# Redesigning a nanobody against a Lysobacter glycoside hydrolase

The target was a glycoside hydrolase family 25 protein from Lysobacter, or possibly one domain of it.

Target sequence: MATDGAGEVQGVDVSKYQGTIDFAKIKGAGMTYVFVKATEGITGVDPDYAHNITAAREAGLVVGTYHFYETNDDPSAQFGNFRQHADVKPGDLPPVVDIEVLAKGSRPDLVDDLKSFLAQLEQAYGAKPILYSGVSFANEYLTGFGAYPLWVAEYTSAATPKVPTGWPTWTFWQYSQSGSVAGISGAVDMDRFNGTTAQFDALRIA

Starting nanobody, numbered sequentially along the chain: QVQLVESGGGLVQPGRSLRLSCAASGYTIKFLPLAWYRQAPGKQRELVASITDDGITNYADSVKGRFTISRDNGKNTVYLQMNSLKPEDTAVYYCNVGRGEYWGQGTQVTVSS

Computed backbone of the complex, before any changes:
Amino acid sequence: MATDGAGEVQGVDVSKYQGTIDFAKIKGAGMTYVFVKATEGITGVDPDYAHNITAAREAGLVVGTYHFYETNDDPSAQFGNFRQHADVKPGDLPPVVDIEVLAKGSRPDLVDDLKSFLAQLEQAYGAKPILYSGVSFANEYLTGFGAYPLWVAEYTSAATPKVPTGWPTWTFWQYSQSGSVAGISGAVDMDRFNGTTAQFDALRIA
Amino acid sequence: QVQLVESGGGLVQPGRSLRLSCAASGYTIKFLPLAWYRQAPGKQRELVASITDDGITNYADSVKGRFTISRDNGKNTVYLQMNSLKPEDTAVYYCNVGRGEYWGQGTQVTVSS
């Protein structure tokens, strides 16, 4: 029954802070996908990215690669960092822009900067990037970005997250930062997809 | 360039109170989830309390009713009020900002008679 699994396309998101990860156990626990941190700002590179992205694929997980966006850094320089280090392939989820913080000394045209960054990602990878943000940041800065798939963070026991202004719906929901999953020692971010397996597969890069 | 500085730890007797503070610099905390974790000797780091950007709080079962997390966005600071302290609360307490990306160096809380 196609709709019986509507809340069951599940994943986690990871970075160096999860340490050594057994991705086969994550897959065995029923996870479909993993978002993996690659880069941050102009120069940051997650030291575990290359291993994590490879091991996740080998375990049969669908992967997505994310960049932690710094609002005080030049968007083209951040794209250069992501492009140099990210290993994004056909079959992956689109690249993710994690924009959730307002840095001290933020550039004055944050919205135009973000548009430029998203355009460079779309040109390079042939897919609309996913935007990750919290409810408050999205309501303040991202109201004009409702055409992008939304990955919203809200850690609540409610059945669905708040949908920020300007989006018709959410695509991914980070609903916990303190989950527990076989294969990871300690806390991990837990994610849900808003749809069926067929809708999830349609999002993947061709 | 985010720095987190925890303070307020110390040695106290059971039943007493402490208030931990974590001052953040480099980012405004207004848009961020904030958390306190603790790590006792020989144990893994565990979530103690969290507060989302839109005000939802969560607590570990072992501290509910005794600990209160709060935030002061104007001072860029998160707090943990710890009442009715028990020896089991002995740990290094860490503040955390964002998706586990920034951690302080920790402040020791020791509860003993």

Every structure and every change in binding described here was predicted by computer, not measured.

1. With G98D + E101R, the nanobody was predicted to bind much worse. In its CDR3 loop, Gly98 had only grazed the target's Gln177, while Glu101 had lain against the target's Tyr17 and formed a salt bridge with Lys37, close to the like-charged Glu40. The variant could not be placed reliably on the target, so its contacts were unknown. Arginine would have removed the salt bridge, but either mutation could have been responsible.

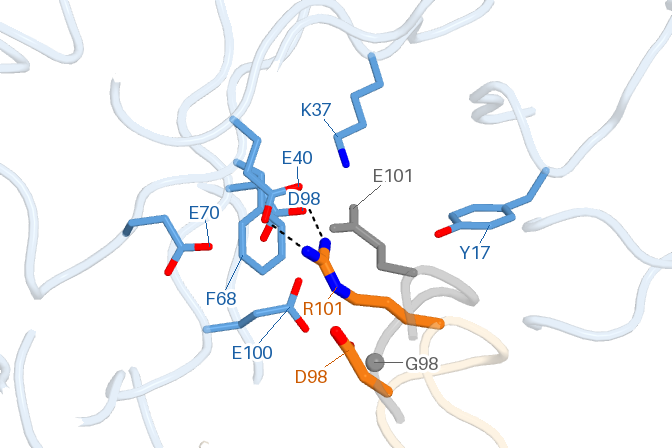
G98D + E101R near the target's Tyr17, Lys37 and Glu40, with old side chains in gray, new ones in orange and target residues in blue. The close-ups each come from a single predicted structure, whose polar contacts are dashed; the text goes by what most predictions agree on, which may be fewer bonds.

2. F31P + R99D sent computed binding sharply down, leaving no trustworthy model of the complex. The nanobody's Phe31, in CDR1, had nestled among the target's Leu102, Ser136, Phe137, Glu140 and Tyr141. Its Arg99, in CDR3, had formed salt bridges with the target's Asp13, Asp98 and Glu100. Proline probably could not fill the aromatic ring's space, and aspartate would have brought negative charge to an acidic cluster.

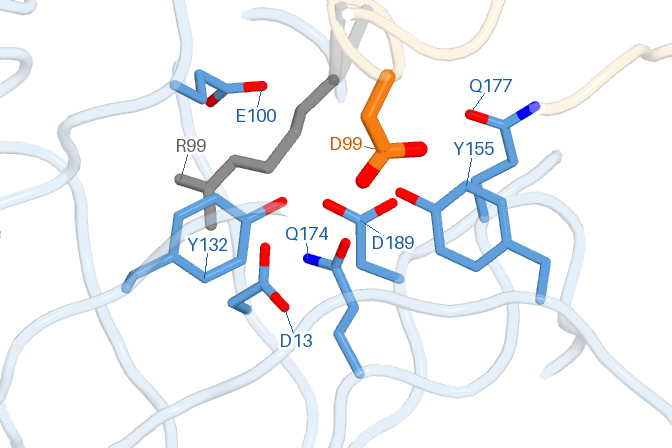
R99D laid onto the earlier pose, with the target's Asp13, Glu100, Tyr132 and Asp189.

3. For L32H + D54I + G98K, predicted affinity decreased steeply. The nanobody's Leu32 had rested on the target's Glu100 and Val101, and Asp54 in CDR2 had paired with the target's Lys162, despite the nearby Glu154. Isoleucine cannot keep that salt bridge, and histidine is more polar than leucine. With the binding position uncertain, neither effect could be separated from that of the lysine at 98.

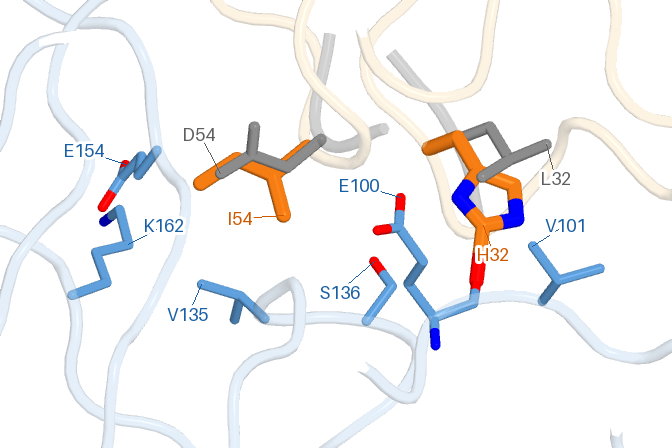
L32H and D54I with the target's Glu100, Val101, Glu154 and Lys162.

4. The P33Y + E101F variant was predicted to bind worse. The nanobody's Pro33 had sat against the target's Tyr155, whereas tyrosine only brushed Gln177. Phenylalanine at 101 gave up the salt bridge to the target's Lys37 and hardly reached Tyr17. The nanobody's Leu32, Thr52 and Ile56 also lost contact with the target's Glu100, Tyr155 and Glu154, respectively. The new rings apparently offered little in exchange.

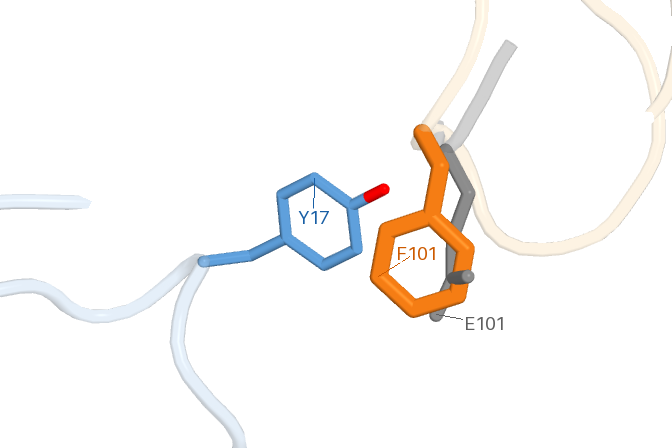
E101F beside the target's Tyr17, with the old binder laid onto the new pose.

5. T28V + G98V increased predicted affinity and became the best design so far. The nanobody's Val28 lay against the target's Leu102 and kept threonine's backbone hydrogen bond to it. Val98 reached the target's Phe68, a nonpolar contact that glycine had lacked and a plausible source of the gain. Arg99 added a salt bridge to the target's Asp189. The Leu32, Thr52 and Ile56 contacts lost in variant 4 disappeared here too, suggesting they were dispensable.

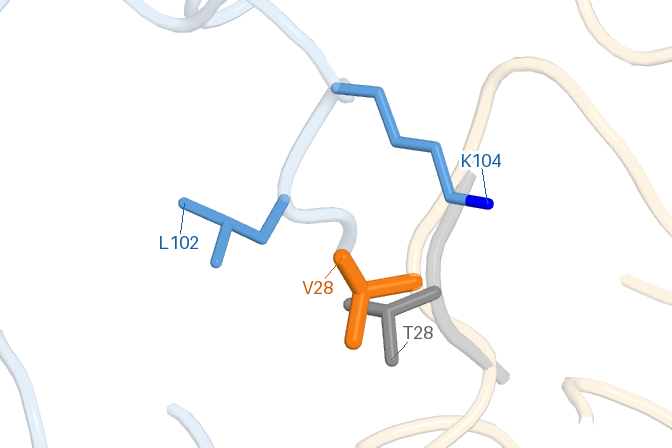
T28V next to the target's Leu102 and Lys104.

6. Computed binding fell a long way with R99Y + Y102I, and no dependable binding position emerged. In the best design so far, the nanobody's Arg99 was paired with the target's Asp13, Asp98, Glu100 and Asp189, and its Tyr102 was hydrogen-bonded to Glu40. Tyrosine has no positive charge for the acidic cluster and isoleucine has no hydroxyl, so both mutations probably removed polar interactions.

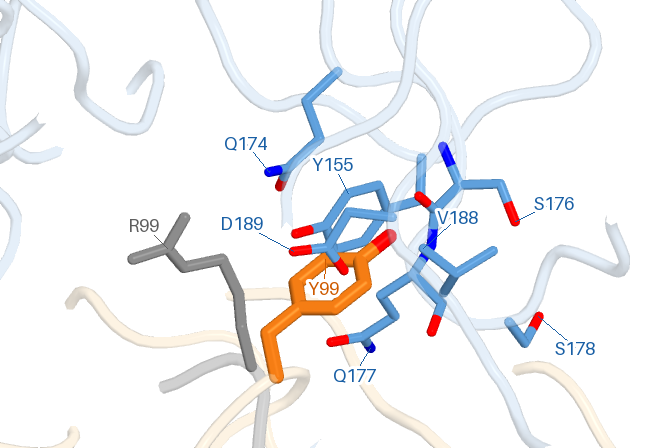
R99Y laid onto the earlier pose, near the target's Tyr155, Gln177 and Asp189.

7. K30S + E101Y + Y102V was predicted to bind far worse. The nanobody's Lys30 had made only glancing contact with the target's Ser136. More seemed to be at stake in CDR3, where the mutations took away the groups that bonded to the target's Lys37 and Glu40. The modelled complex was too uncertain to confirm that explanation.

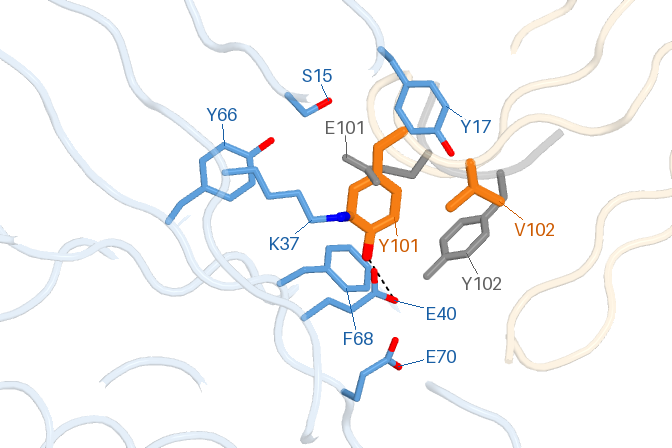
E101Y and Y102V with the target's Tyr17, Lys37 and Glu40.

8. With F31L + R99Y, predicted affinity decreased greatly, and the nanobody could not be positioned with confidence. Leucine kept position 31 hydrophobic, but lacked the broad ring that had met the target's Phe137 and Tyr141. Because Arg99 lost its charge at the same time, this variant did not show whether leucine alone would have been tolerated.

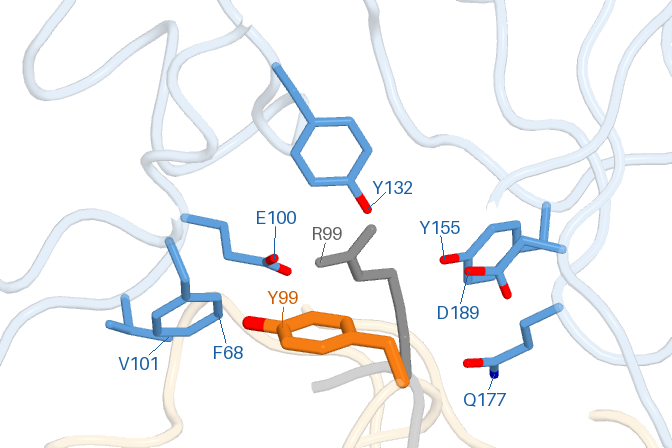
R99Y laid onto the earlier pose, among the target's Glu100, Tyr132, Tyr155 and Asp189.

9. F31V + D54E made computed binding drop heavily, with no credible placement on the target. Here the nanobody kept Arg99, and glutamate preserved the negative charge that had faced the target's Lys162. Shrinking Phe31 to valine therefore looked the likelier cause, although the longer acid might also have sat poorly beside the target's Glu154.

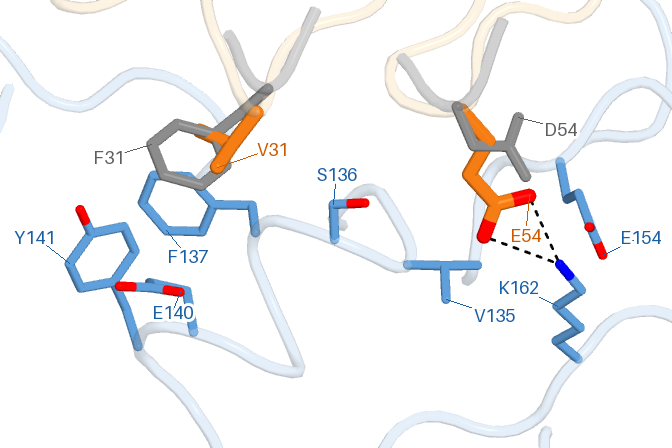
F31V and D54E with the target's Phe137, Tyr141, Glu154 and Lys162.

10. The Y27H + R99Y variant was predicted to bind much worse. In CDR1, Tyr27 had hydrogen-bonded to the target's Glu70 while lying against Val101 and Ala103. The shorter histidine may have been unable to do both, but the model was too unreliable to tell. All three variants with tyrosine at 99 had now fared badly, each with a different second mutation, which pointed toward the loss of arginine.

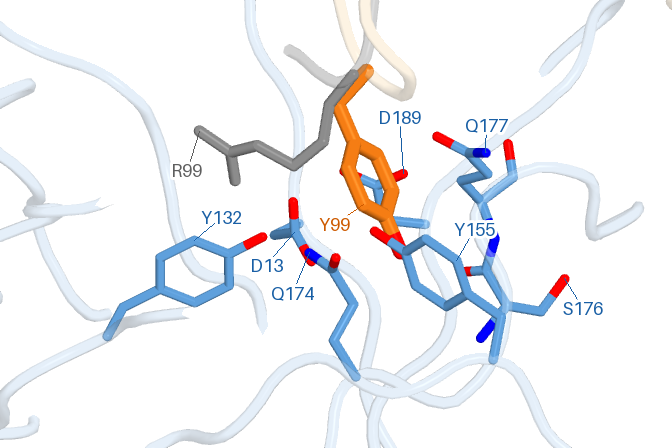
R99Y laid onto the earlier pose, with the target's Asp13, Tyr132 and Asp189.

11. G26L + K30R + G100P sent computed binding sharply up, making this the best design so far. The nanobody shifted on the target. Its Pro100 settled against the target's Phe68, Glu100 and Val101, where glycine had merely skimmed Tyr17, and may also have stiffened CDR3. Arg30 formed a salt bridge with the target's Glu140. Leu26 kept glycine's backbone hydrogen bond to the target's Lys104, which now also met the nanobody's Ala24 and Asn76. Among the losses was Val98's contact with the target's Phe68. No single mutation could be credited with the gain.

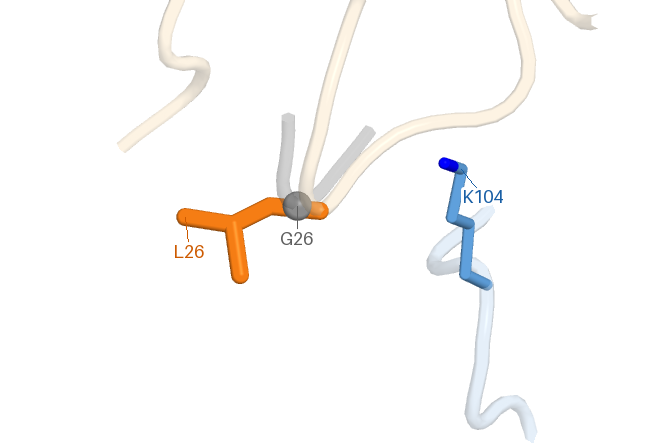
G26L beside the target's Lys104.

12. For F31D + P100L, predicted affinity decreased markedly, and the binding position became uncertain. Aspartate put a small, charged group where the nanobody's Phe31 had met a largely nonpolar patch, and the target's Glu140 would probably have repelled it. Leucine at 100 may also have undone the loop shape that had held proline against the target's Phe68 and Val101.

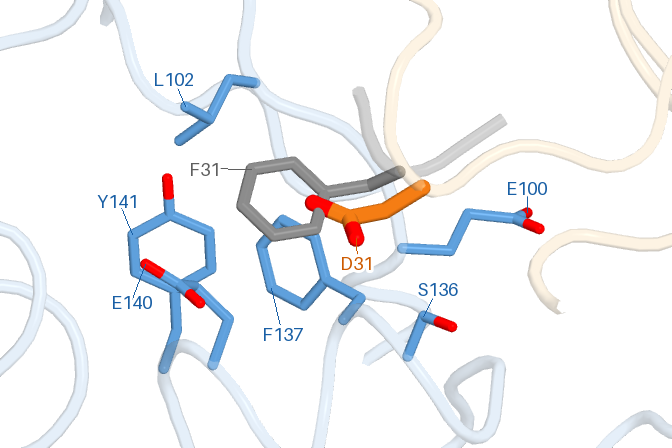
F31D among the target's Leu102, Phe137, Glu140 and Tyr141.

13. P33D + E101R was predicted to bind better and took over as the best design so far. In the shifted pose, neither Pro33 nor Glu101 of the nanobody had any lasting target contact. Asp33 made none either, but Arg101 lay against the target's Gln177. The nanobody's Asp53 traded hydrogen bonds with the backbone of the target's Val135 and Ser136 for one to the Ser136 side chain. These small changes only partly explained the gain. Unlike in variant 1, E101R had no salt bridge to break and came without G98D, and either difference may have mattered.

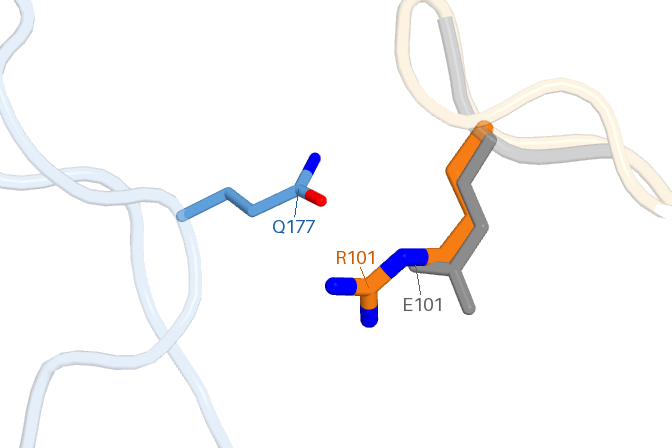
E101R next to the target's Gln177.

14. With Y27R + L32F, computed binding went far down, and no convincing complex was found. Arginine might have paired with the target's Glu70, but probably could not reproduce the fit of the nanobody's Tyr27 against Val101 and Ala103. Leu32 had by now only a faint contact with the target's Val101, though a bulkier phenylalanine could have crowded the loop.

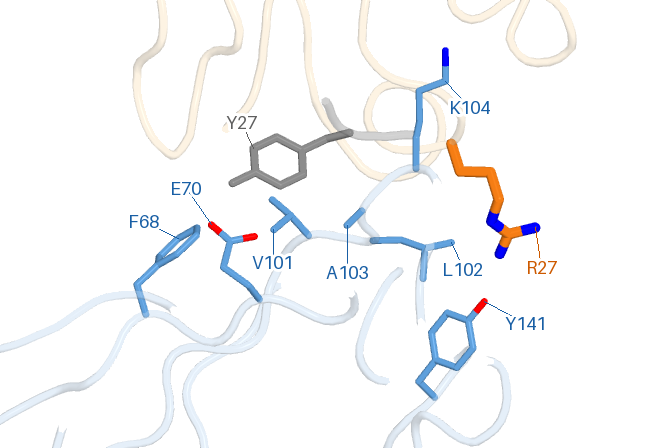
Y27R laid onto the earlier pose, with the target's Glu70, Val101 and Ala103.

15. The F31K + R99L variant was predicted to bind far worse and had no well-defined position. At this stage, the nanobody's Arg99 formed a salt bridge with the target's Glu100 and rested on Ala153 and Tyr155. Leucine could offer nonpolar contact but no charge. Lysine at 31 posed the opposite problem, offering a charge for the target's Glu140 but no ring for Phe137 and Tyr141.

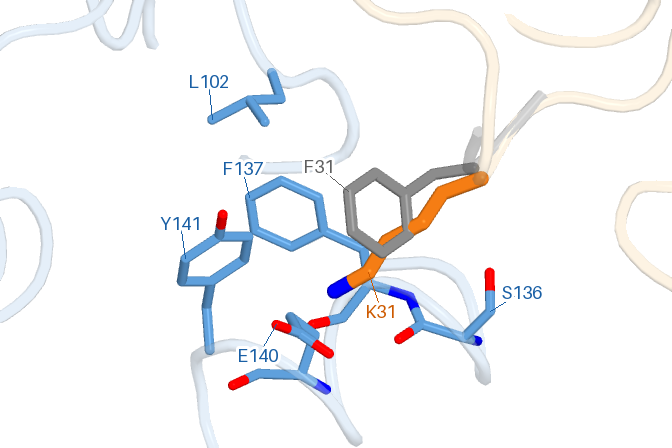
F31K laid onto the earlier pose, among the target's Leu102, Phe137, Glu140 and Tyr141.

16. V98M + R101Y decreased predicted affinity. The nanobody's Met98 kept valine's backbone hydrogen bond to the target's Gln177, while Tyr101 lay against Tyr17 instead of Gln177. Arg30's salt bridge to the target's Glu140, absent from the best design so far, returned without making up the difference. Losing arginine's charge or its contact may have mattered, but the contacts gave no clear answer.

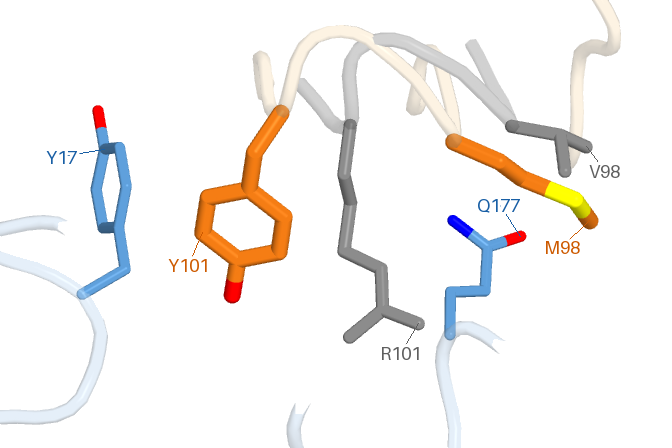
V98M and R101Y with the target's Tyr17 and Gln177.

The best design overall was variant 13, which carried G26L + T28V + K30R + P33D + G98V + G100P + E101R. It was predicted to bind much better than the starting nanobody, with a confidently modelled interface.

Final sequence: QVQLVESGGGLVQPGRSLRLSCAASLYVIRFLDLAWYRQAPGKQRELVASITDDGITNYADSVKGRFTISRDNGKNTVYLQMNSLKPEDTAVYYCNVVRPRYWGQGTQVTVSS

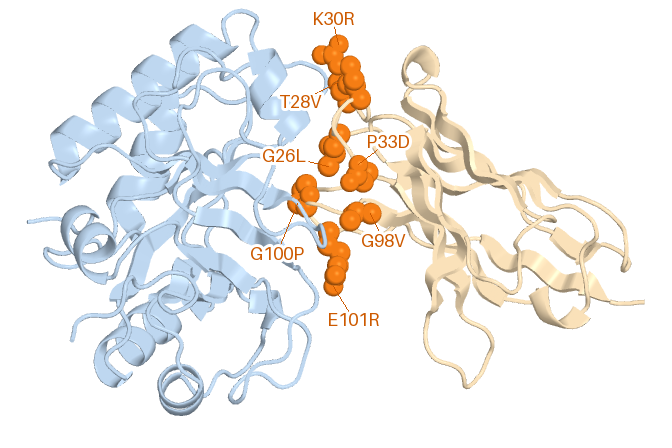
The final complex, with the target in pale blue, the nanobody in pale orange and the side chains that differ from the start as orange spheres.

The predictions favor a binder that grips this target mainly through CDR1 and CDR3. In CDR1, they favor phenylalanine at 31 for the patch around the target's Leu102, Phe137 and Tyr141, and tyrosine at 27 for Glu70, Val101 and Ala103. The nanobody's Leu26 and Val28 bond through their backbones to the target's Lys104 and Leu102, so their placement may matter more than their side chains. Arginine at 30 can reach the target's Glu140 or, as in the final design, hydrogen-bond to Tyr141. In CDR2, Asp53 supplies a hydrogen bond to the target's Ser136.

In CDR3, the predictions favor arginine at 99 to pair with the target's Glu100, and proline at 100 against Phe68 and Val101. In the final pose, valine at 98 and arginine at 101 both meet the target's Gln177.

Above all, they argue against replacing the nanobody's Tyr27, Phe31 or Arg99, since every variant that did so was predicted to bind much worse. Charged residues at 98 and aromatic ones at 101 also appeared only in variants with lower computed binding. Because mutations always came in groups, these preferences are inferences, best supported at 31 and 99, where several different replacements told the same story.